The surface that the binder covers on this target is a helix and the short loop leading into it, with part of a second helix alongside. It is crowded with arginine and lysine, so positive charge dominates. Between the charged side chains lie a few greasy ones, including a methionine, a valine and an alanine, and a single glutamate sits at the edge. A binder here has to answer the positive charge and also fill the greasy gaps.

The target is the endodeoxyribonuclease RusA from Cereibacter, an enzyme of the family that cuts Holliday junctions in DNA; the chain shown may be one domain of it. The binder is an antibody Fv, with a heavy chain (HC) and a light chain (LC). Every structure and every verdict on binding here is computed, and none has been measured in the laboratory.

Target sequence: MTVAFPCRIELPWPPKELSPNARPHRMVLAKRKREYRADCAWLAKAACGKLNAQRAELRFTFRPPDRKGRDKDNMIASIKAGIDGLADALGVDDRRFEMDFEIGEPVKNGAVIVEVTPA
Starting binder sequences, heavy then light: VH: QVQLQQSGAELVRPGTSVKMSCKAAGYTSFDNIIGWIKQRPGHGLEWIGDINLLNGEANYNEKFKVKATLTADTSSVTAYMQLSSLTSEDSAIYYCTRVGEGLETYWGQGTLVTVSA VL: DIVMTQSPSSLAMSVGQKVTLSCKSSQSLYSEDDKDNLLAWYQQKPGQSPKMLVYFASTRASGVPDRFIGSGSGTDFTLTISSVQAEDLADYFCQQIYTVAETFGAGTKLELK

Backbone model:
Amino acid sequence: MTVAFPCRIELPWPPKELSPNARPHRMVLAKRKREYRADCAWLAKAACGKLNAQRAELRFTFRPPDRKGRDKDNMIASIKAGIDGLADALGVDDRRFEMDFEIGEPVKNGAVIVEVTPA
Amino acid sequence: QVQLQQSGAELVRPGTSVKMSCKAAGYTSFDNIIGWIKQRPGHGLEWIGDINLLNGEANYNEKFKVKATLTADTSSVTAYMQLSSLTSEDSAIYYCTRVGEGLETYWGQGTLVTVSA
Amino acid sequence: DIVMTQSPSSLAMSVGQKVTLSCKSSQSLYSEDDKDNLLAWYQQKPGQSPKMLVYFASTRASGVPDRFIGSGSGTDFTLTISSVQAEDLADYFCQQIYTVAETFGAGTKLELK
């Protein structure tokens, strides 16, 4: 089965501990980063698999869990471990990602939609 | 494969300051926070504080907020701790610590500080 | 601050014996968000830095022998050494990581007969 591009990955909303504003114990932070990275890698592997490319274009749509105001830069920072997971699964160094970020409509529990195109 | 390398032992006089270092092997996407722990015989292990190597943000145990100052040099991947107004109660081994990828905590070899009149 | 109380303060055992070390916290260390008890155990051999044995109450750190078993929940925790070896001569400390201001127990000294 071949993968049609752009392939779509639905990531879970990042745990609250990954927010730049959070102050968890460093062991808890480490656990949450490890878990989120692994979850995102698994989802990317299932949806896209390893890319046959040196670079990739990634389009992120944040769908927050509620309508509370949120800083876009903080949301991007909160998914850094997830982006590392995408790099793991897609087989492309994250420095070779061309990333674009937008905010979409809220959804229960939140989600981060990623559309991936080999470049 | 040394994860954390601490500076050497210090013999210092009361009322002075000392600055010690903790060099990490490198940055990771996982954990870039260095913790600091004091060990004296009869007083066990005490957390002094921690510092984020990437942004210099520190948390302190209230007991040490005046005594200790944590800084970081992002380019050399090095954390520093300065102890001020030294007394004999500051004579201890000071460890730096870091959480590893497997969630275990690595400890440096320790820096012995001896405050002698 | 969360107070960590360890018992016994010292213990003498023969090789092959089972050792049980106790650690009690002044408040629950169970985290609903993490679904884990936020407690670690360390071993410190004479002249060496502490080494982590167990984190999250029951998870052995990499490379730690199977004879080291962490258990317990809430406020009551134990470290069991199922068959003590000569190289297990050390001080043993528990640590809460429930708050940023982590605290340690006073330790248990394990001596071999």

Residues are numbered sequentially along each chain. In the starting model, the third heavy-chain loop supplies Thr97 (HC), which hydrogen-bonds to target Arg26 through both backbone and side chain, and Leu103 (HC), which lies against target Ala30, Lys31 and Arg34. In the first light-chain loop, Asp33, Asp34 and Asp36 (LC) form salt bridges with target Lys16, Arg32 and Lys31 respectively. Met52, Tyr55 and Phe56 (LC) gather around target Met27.

The first design carries two substitutions, tyrosine in place of Ser29 (HC) and tyrosine in place of Leu103 (HC). It is a poorer predicted binder than the starting design, which stays the best design so far. Ser29 hydrogen-bonds to target Arg37, and Leu103 covers the patch described above. With both tyrosines in place the model no longer gives a placement to trust, so the new contacts can't be read. Tyrosine is bulkier and more polar than leucine, which may suit that patch less well, but the pair doesn't show which change matters.

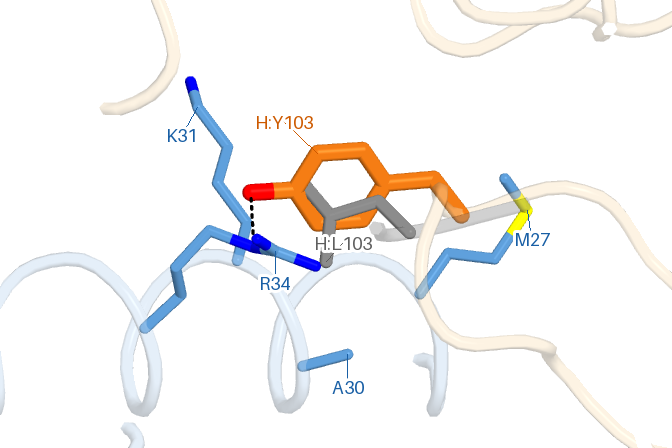
Tyrosine in place of Leu103 (HC), near target Met27, Ala30, Lys31 and Arg34, with the old side chain in gray, the new one in orange and the target's residues in blue. These views use one predicted model apiece and draw its polar contacts as dashes; a bond that most other predictions lack is treated as absent in the text.

The next design puts histidine in place of Asp50 (HC) and isoleucine in place of Glu101 (HC). It scores far below the best design so far, which is kept. Both original residues are acids at the fringe of the contact, Asp50 grazing target Arg26 and Glu101 grazing target Arg34. The new complex has no reliable placement. One likely reason is that two negative charges are lost from a site rich in arginine.

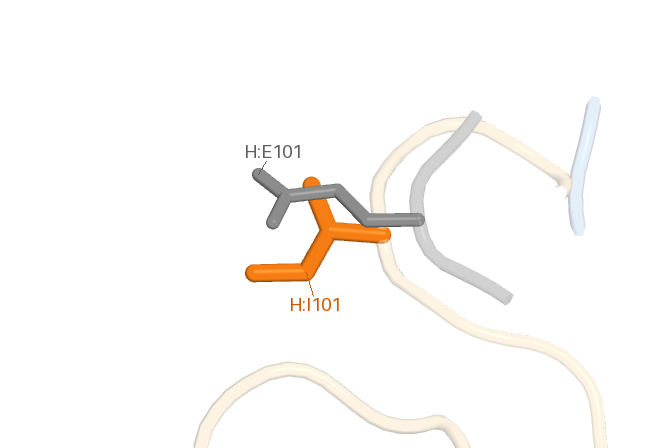
Isoleucine in place of Glu101 (HC), laid onto the earlier design's pose, with no target residue close enough to be drawn.

Now glutamate takes the place of Phe30 (HC), and glutamine the place of Glu101 (HC). This pair is predicted to be strongly harmful, and the best design so far is unchanged. Phe30 rests on target Arg34 and hydrogen-bonds through its backbone to target Lys33. A glutamate there might be expected to suit two positive neighbors, so charge at this position doesn't account for the result. The loss of the aromatic ring, or of the charge on Glu101, may matter more, but the model places the new complex too uncertainly to tell.

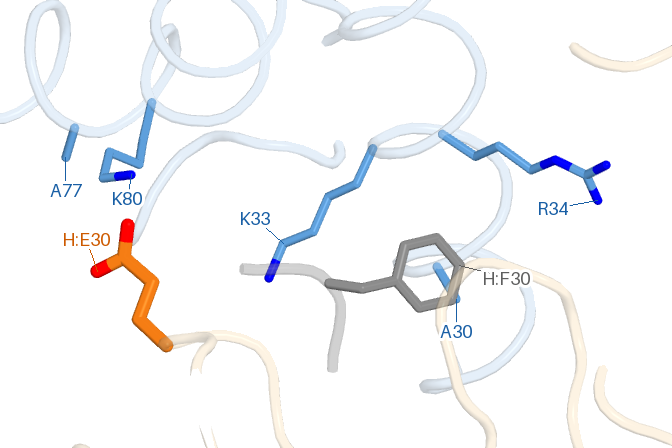
Glutamate in place of Phe30 (HC), laid onto the earlier design's pose, near target Ala30, Lys33, Arg34, Ala77 and Lys80.

A single substitution follows: valine in place of Ile97 (LC), in the third light-chain loop. It is a better predicted binder and becomes the best design so far. Isoleucine sits against target His25 and Met27, and valine keeps both neighbors. The side chain is still greasy but one carbon smaller, so a slightly easier fit is plausible, though the contacts themselves don't show it.

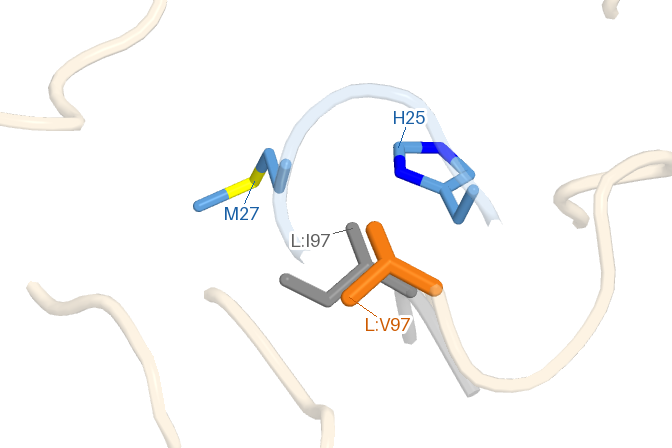
Valine in place of Ile97 (LC), near target His25 and Met27.

The next design has four substitutions: proline in place of Gly35 (HC), proline in place of Thr97 (HC), valine in place of Thr105 (HC) and phenylalanine in place of Glu102 (LC). Predicted binding is greatly diminished, and the valine design stays in front. Before the change, Thr97 holds target Arg26 and Glu102 hydrogen-bonds to target His25, while Gly35 and Thr105 only graze the target. Neither proline nor phenylalanine has a side chain that can hydrogen-bond, which may explain part of the loss. The four effects can't be separated.

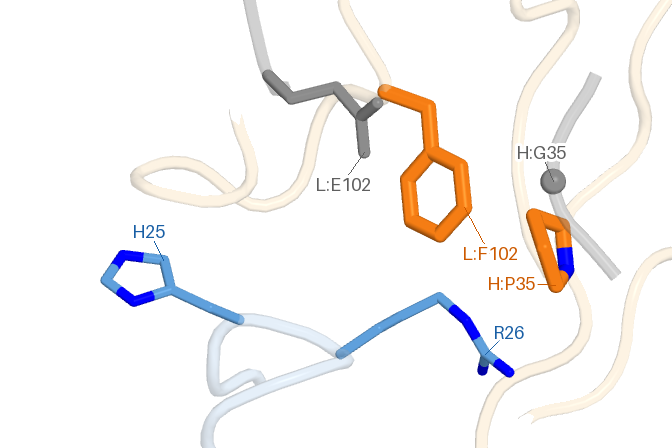
Phenylalanine in place of Glu102 (LC) and proline in place of Gly35 (HC), near target His25 and Arg26.

Glutamate in place of Asp31 (HC) is predicted to be harmless: the design scores level with the best design so far, which is retained. Aspartate only skims target Arg26, whereas the longer glutamate lies against it. The charge is the same, and the extra reach seems to add little.

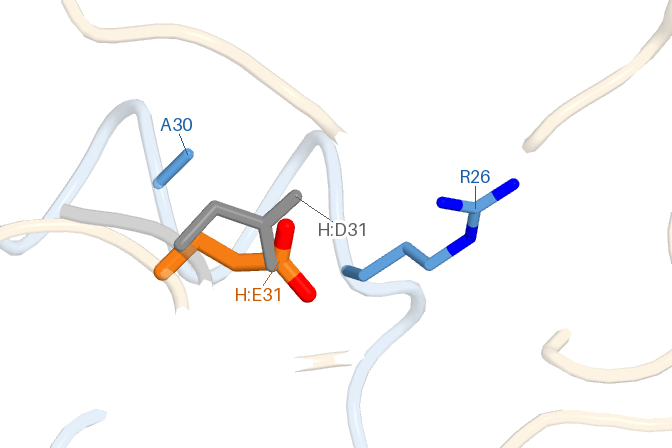
Glutamate in place of Asp31 (HC), near target Arg26 and Ala30.

Two substitutions come next, isoleucine in place of Phe30 (HC) and asparagine in place of Asp34 (LC). Together they are predicted to boost binding, and this design becomes the best so far. Isoleucine keeps contact with target Lys33 and Arg34, giving up Arg37 and gaining Ala30. Asp34 has a salt bridge with target Arg32 but also sits near target Glu17, another acid. Asparagine gives up the salt bridge and keeps the backbone hydrogen bond to target Lys31. Being uncharged, it should also ease the repulsion from Glu17, though the gain can't be assigned to either change alone.

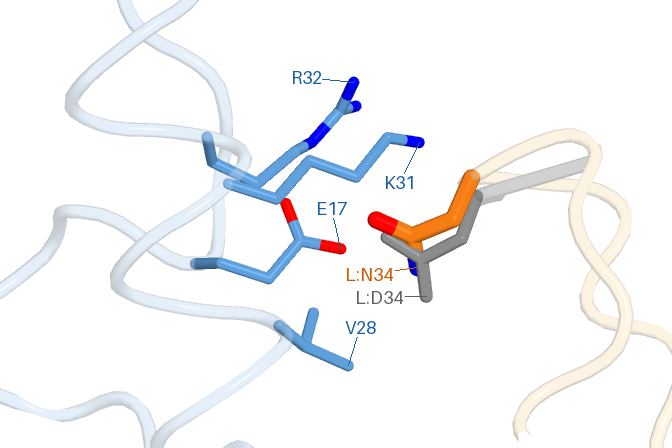
Asparagine in place of Asp34 (LC), near target Glu17, Val28, Lys31 and Arg32.

Methionine in place of Thr105 (HC) leaves the prediction essentially where it was, so it isn't carried forward. Threonine grazes target Arg26 and Met27, while the longer, greasier methionine lies firmly against both. Gly102 (HC) also gains a backbone hydrogen bond to target Arg34. These added contacts bring no predicted benefit, and the model doesn't show why.

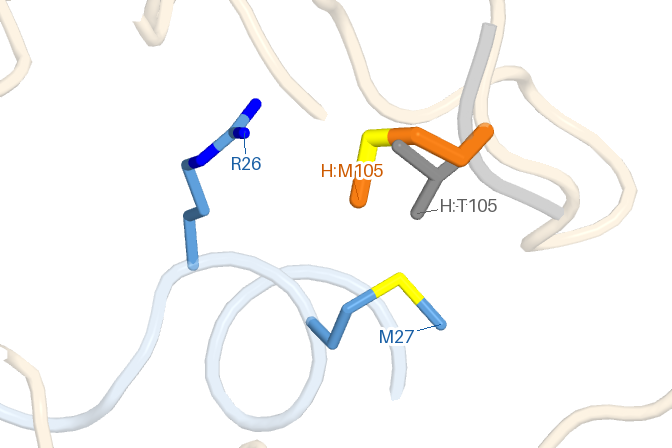
Methionine in place of Thr105 (HC), near target Arg26 and Met27.

In the following design, lysine replaces Gly35 (HC) and histidine replaces Glu101 (HC). It is a far poorer predicted binder, and the best design so far holds. Gly35 lies close to target Arg26, and Glu101 now has a backbone hydrogen bond to target Arg34. No dependable placement emerges for the new pair. Lysine would bring a positive charge towards an arginine, a probable source of repulsion.

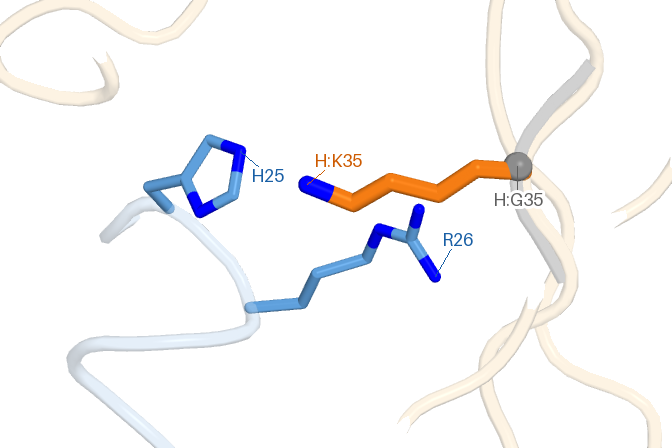
Lysine in place of Gly35 (HC), laid onto the earlier design's pose, near target His25 and Arg26.

Serine in place of Glu32 (LC) makes no real difference to predicted binding, and the best design so far stays as it is. Neither side chain has a lasting contact with the target, so a small effect is unsurprising. An acid seems to count for little when it is out of reach.

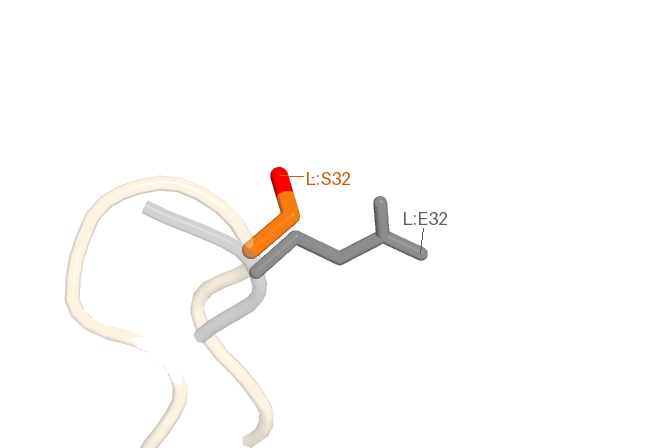
Serine in place of Glu32 (LC), with no target residue close enough to be drawn.

Tyrosine in place of Leu103 (HC) returns, this time alone. It scores below the best design so far and is set aside. Tyrosine touches the same three target residues as leucine: Ala30, Lys31 and Arg34. Elsewhere, Ile30 (HC) gains a backbone hydrogen bond to target Lys33, and Val100 (LC) loses its contact with target Pro24. The contacts don't clearly explain the drop, but leucine is preferred here even with nothing else changed.

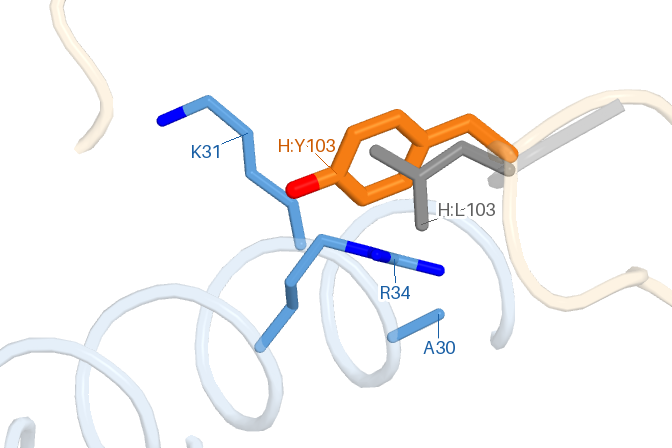
Tyrosine in place of Leu103 (HC), near target Ala30, Lys31 and Arg34.

Four substitutions now arrive together: glycine in place of Asp31 (HC), methionine in place of Thr105 (HC), glutamate in place of Asp36 (LC) and valine in place of Leu39 (LC). The set is predicted to be helpful, and it becomes the best design so far. Met105 again covers target Arg26 and Met27. Glu36 lies along target Lys31, where Asp36 had a salt bridge. Gly31 loses a faint contact with Arg26, and residue 39 has no lasting contact either way. Elsewhere, Glu102 (LC) gains a salt bridge with Arg26, while contacts from Ser29 (HC), Glu57 (HC) and Val100 (LC) disappear. The new charge pairing at Arg26 may outweigh those losses, but no single substitution earns the credit.

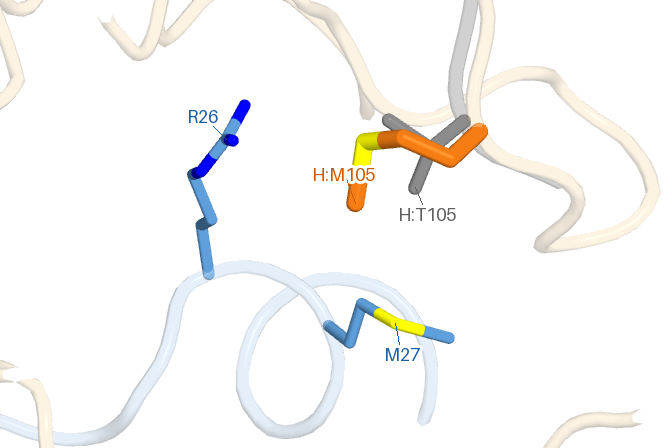
Methionine in place of Thr105 (HC), near target Arg26 and Met27.

Another set of four has glycine in place of Thr97 (HC), valine in place of Gly102 (HC), phenylalanine in place of Asp33 (LC) and leucine in place of Phe56 (LC). It is predicted to be very harmful, and the best design so far remains. The whole binder settles differently on the target. Gly97 loses both hydrogen bonds to target Arg26, and Phe33 loses the salt bridge with target Lys16. Leu56 keeps its greasy contacts, and Ile30 (HC) lets go of its patch. Losing polar and charged partners probably hurts, though the four changes remain entangled.

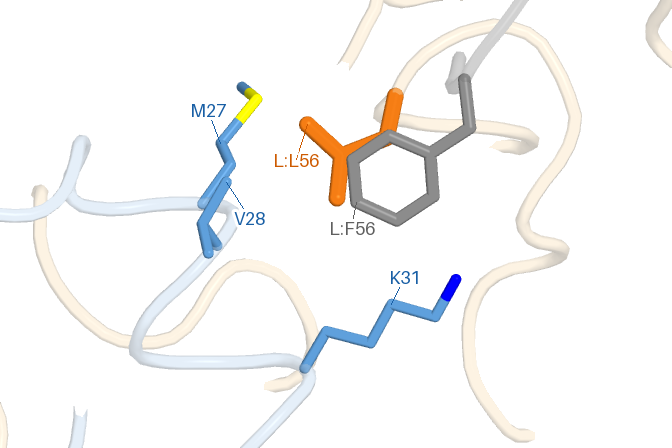
Leucine in place of Phe56 (LC), near target Met27, Val28 and Lys31.

The next design combines proline in place of Val99 (HC), alanine in place of Gly102 (HC), lysine in place of Glu36 (LC) and aspartate in place of Tyr55 (LC). It falls far below the best design so far, which is kept. Val99 covers target Arg26, Met27 and Ala30, Glu36 lies along target Lys31, and Tyr55 rests on Met27. The new complex can't be placed with confidence. Lysine facing Lys31 would likely repel it, but this is only one of four possible causes.

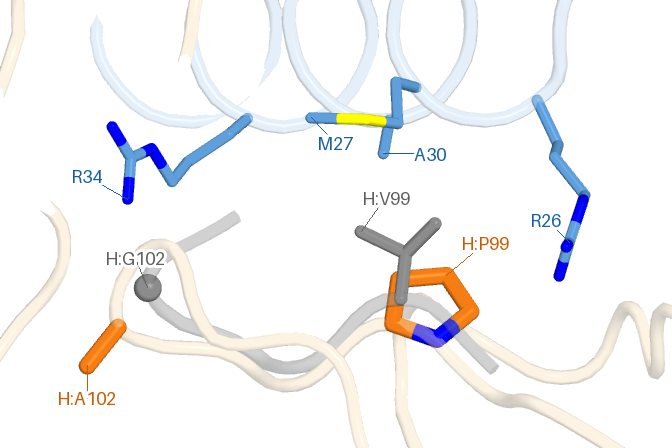
Proline in place of Val99 (HC) and alanine in place of Gly102 (HC), laid onto the earlier design's pose, near target Arg26, Met27, Ala30 and Arg34.

That leaves the design with Gly31, Met105, Glu36 and Val39 as the overall best. It also carries the earlier Val97 (LC), Ile30 (HC) and Asn34 (LC), and it is predicted to bind far better than the starting design.

Final binder sequences, heavy then light: VH: QVQLQQSGAELVRPGTSVKMSCKAAGYTSIGNIIGWIKQRPGHGLEWIGDINLLNGEANYNEKFKVKATLTADTSSVTAYMQLSSLTSEDSAIYYCTRVGEGLEMYWGQGTLVTVSA VL: DIVMTQSPSSLAMSVGQKVTLSCKSSQSLYSEDNKENLVAWYQQKPGQSPKMLVYFASTRASGVPDRFIGSGSGTDFTLTISSVQAEDLADYFCQQVYTVAETFGAGTKLELK

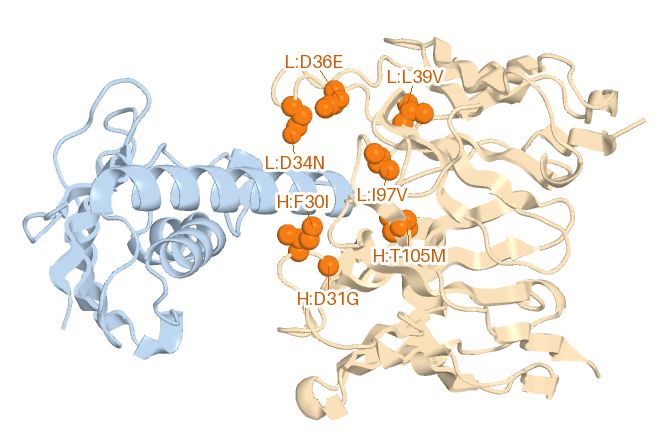
The whole final complex, with the target in pale blue, the binder in pale orange and the side chains that differ from the start shown as orange spheres.

What does this target want from a binder? The predictions favor greasy side chains where the helix offers Met27, Ala30 and the flanks of its arginines. In the final model, Ile30, Val99, Leu103 and Met105 (HC) do this work, along with Tyr55 and Phe56 (LC). Leucine at 103 and valine at LC 97 have the clearest support, because each was compared with an alternative on its own. Methionine at 105 is neutral alone and appears in a favored set.

They also favor partners for the positive charge. Thr97 (HC) hydrogen-bonds to Arg26, Asp33 (LC) pairs with Lys16, and Glu102 (LC) reaches His25 and Arg26. Each was replaced only within a group that fared far worse, so their importance is likely but not isolated. The same holds for Glu101 (HC), lost in three such designs. Acids aren't helpful everywhere, however: asparagine at LC 34, near Glu17, belongs to a favored pair, and a longer acid at HC 31 adds nothing.

The things to avoid, with the same caution about grouped changes, are lysine facing the target's own arginines and lysines, proline at HC 35, 97 or 99, and any side chain larger than glycine at HC 35 or 102.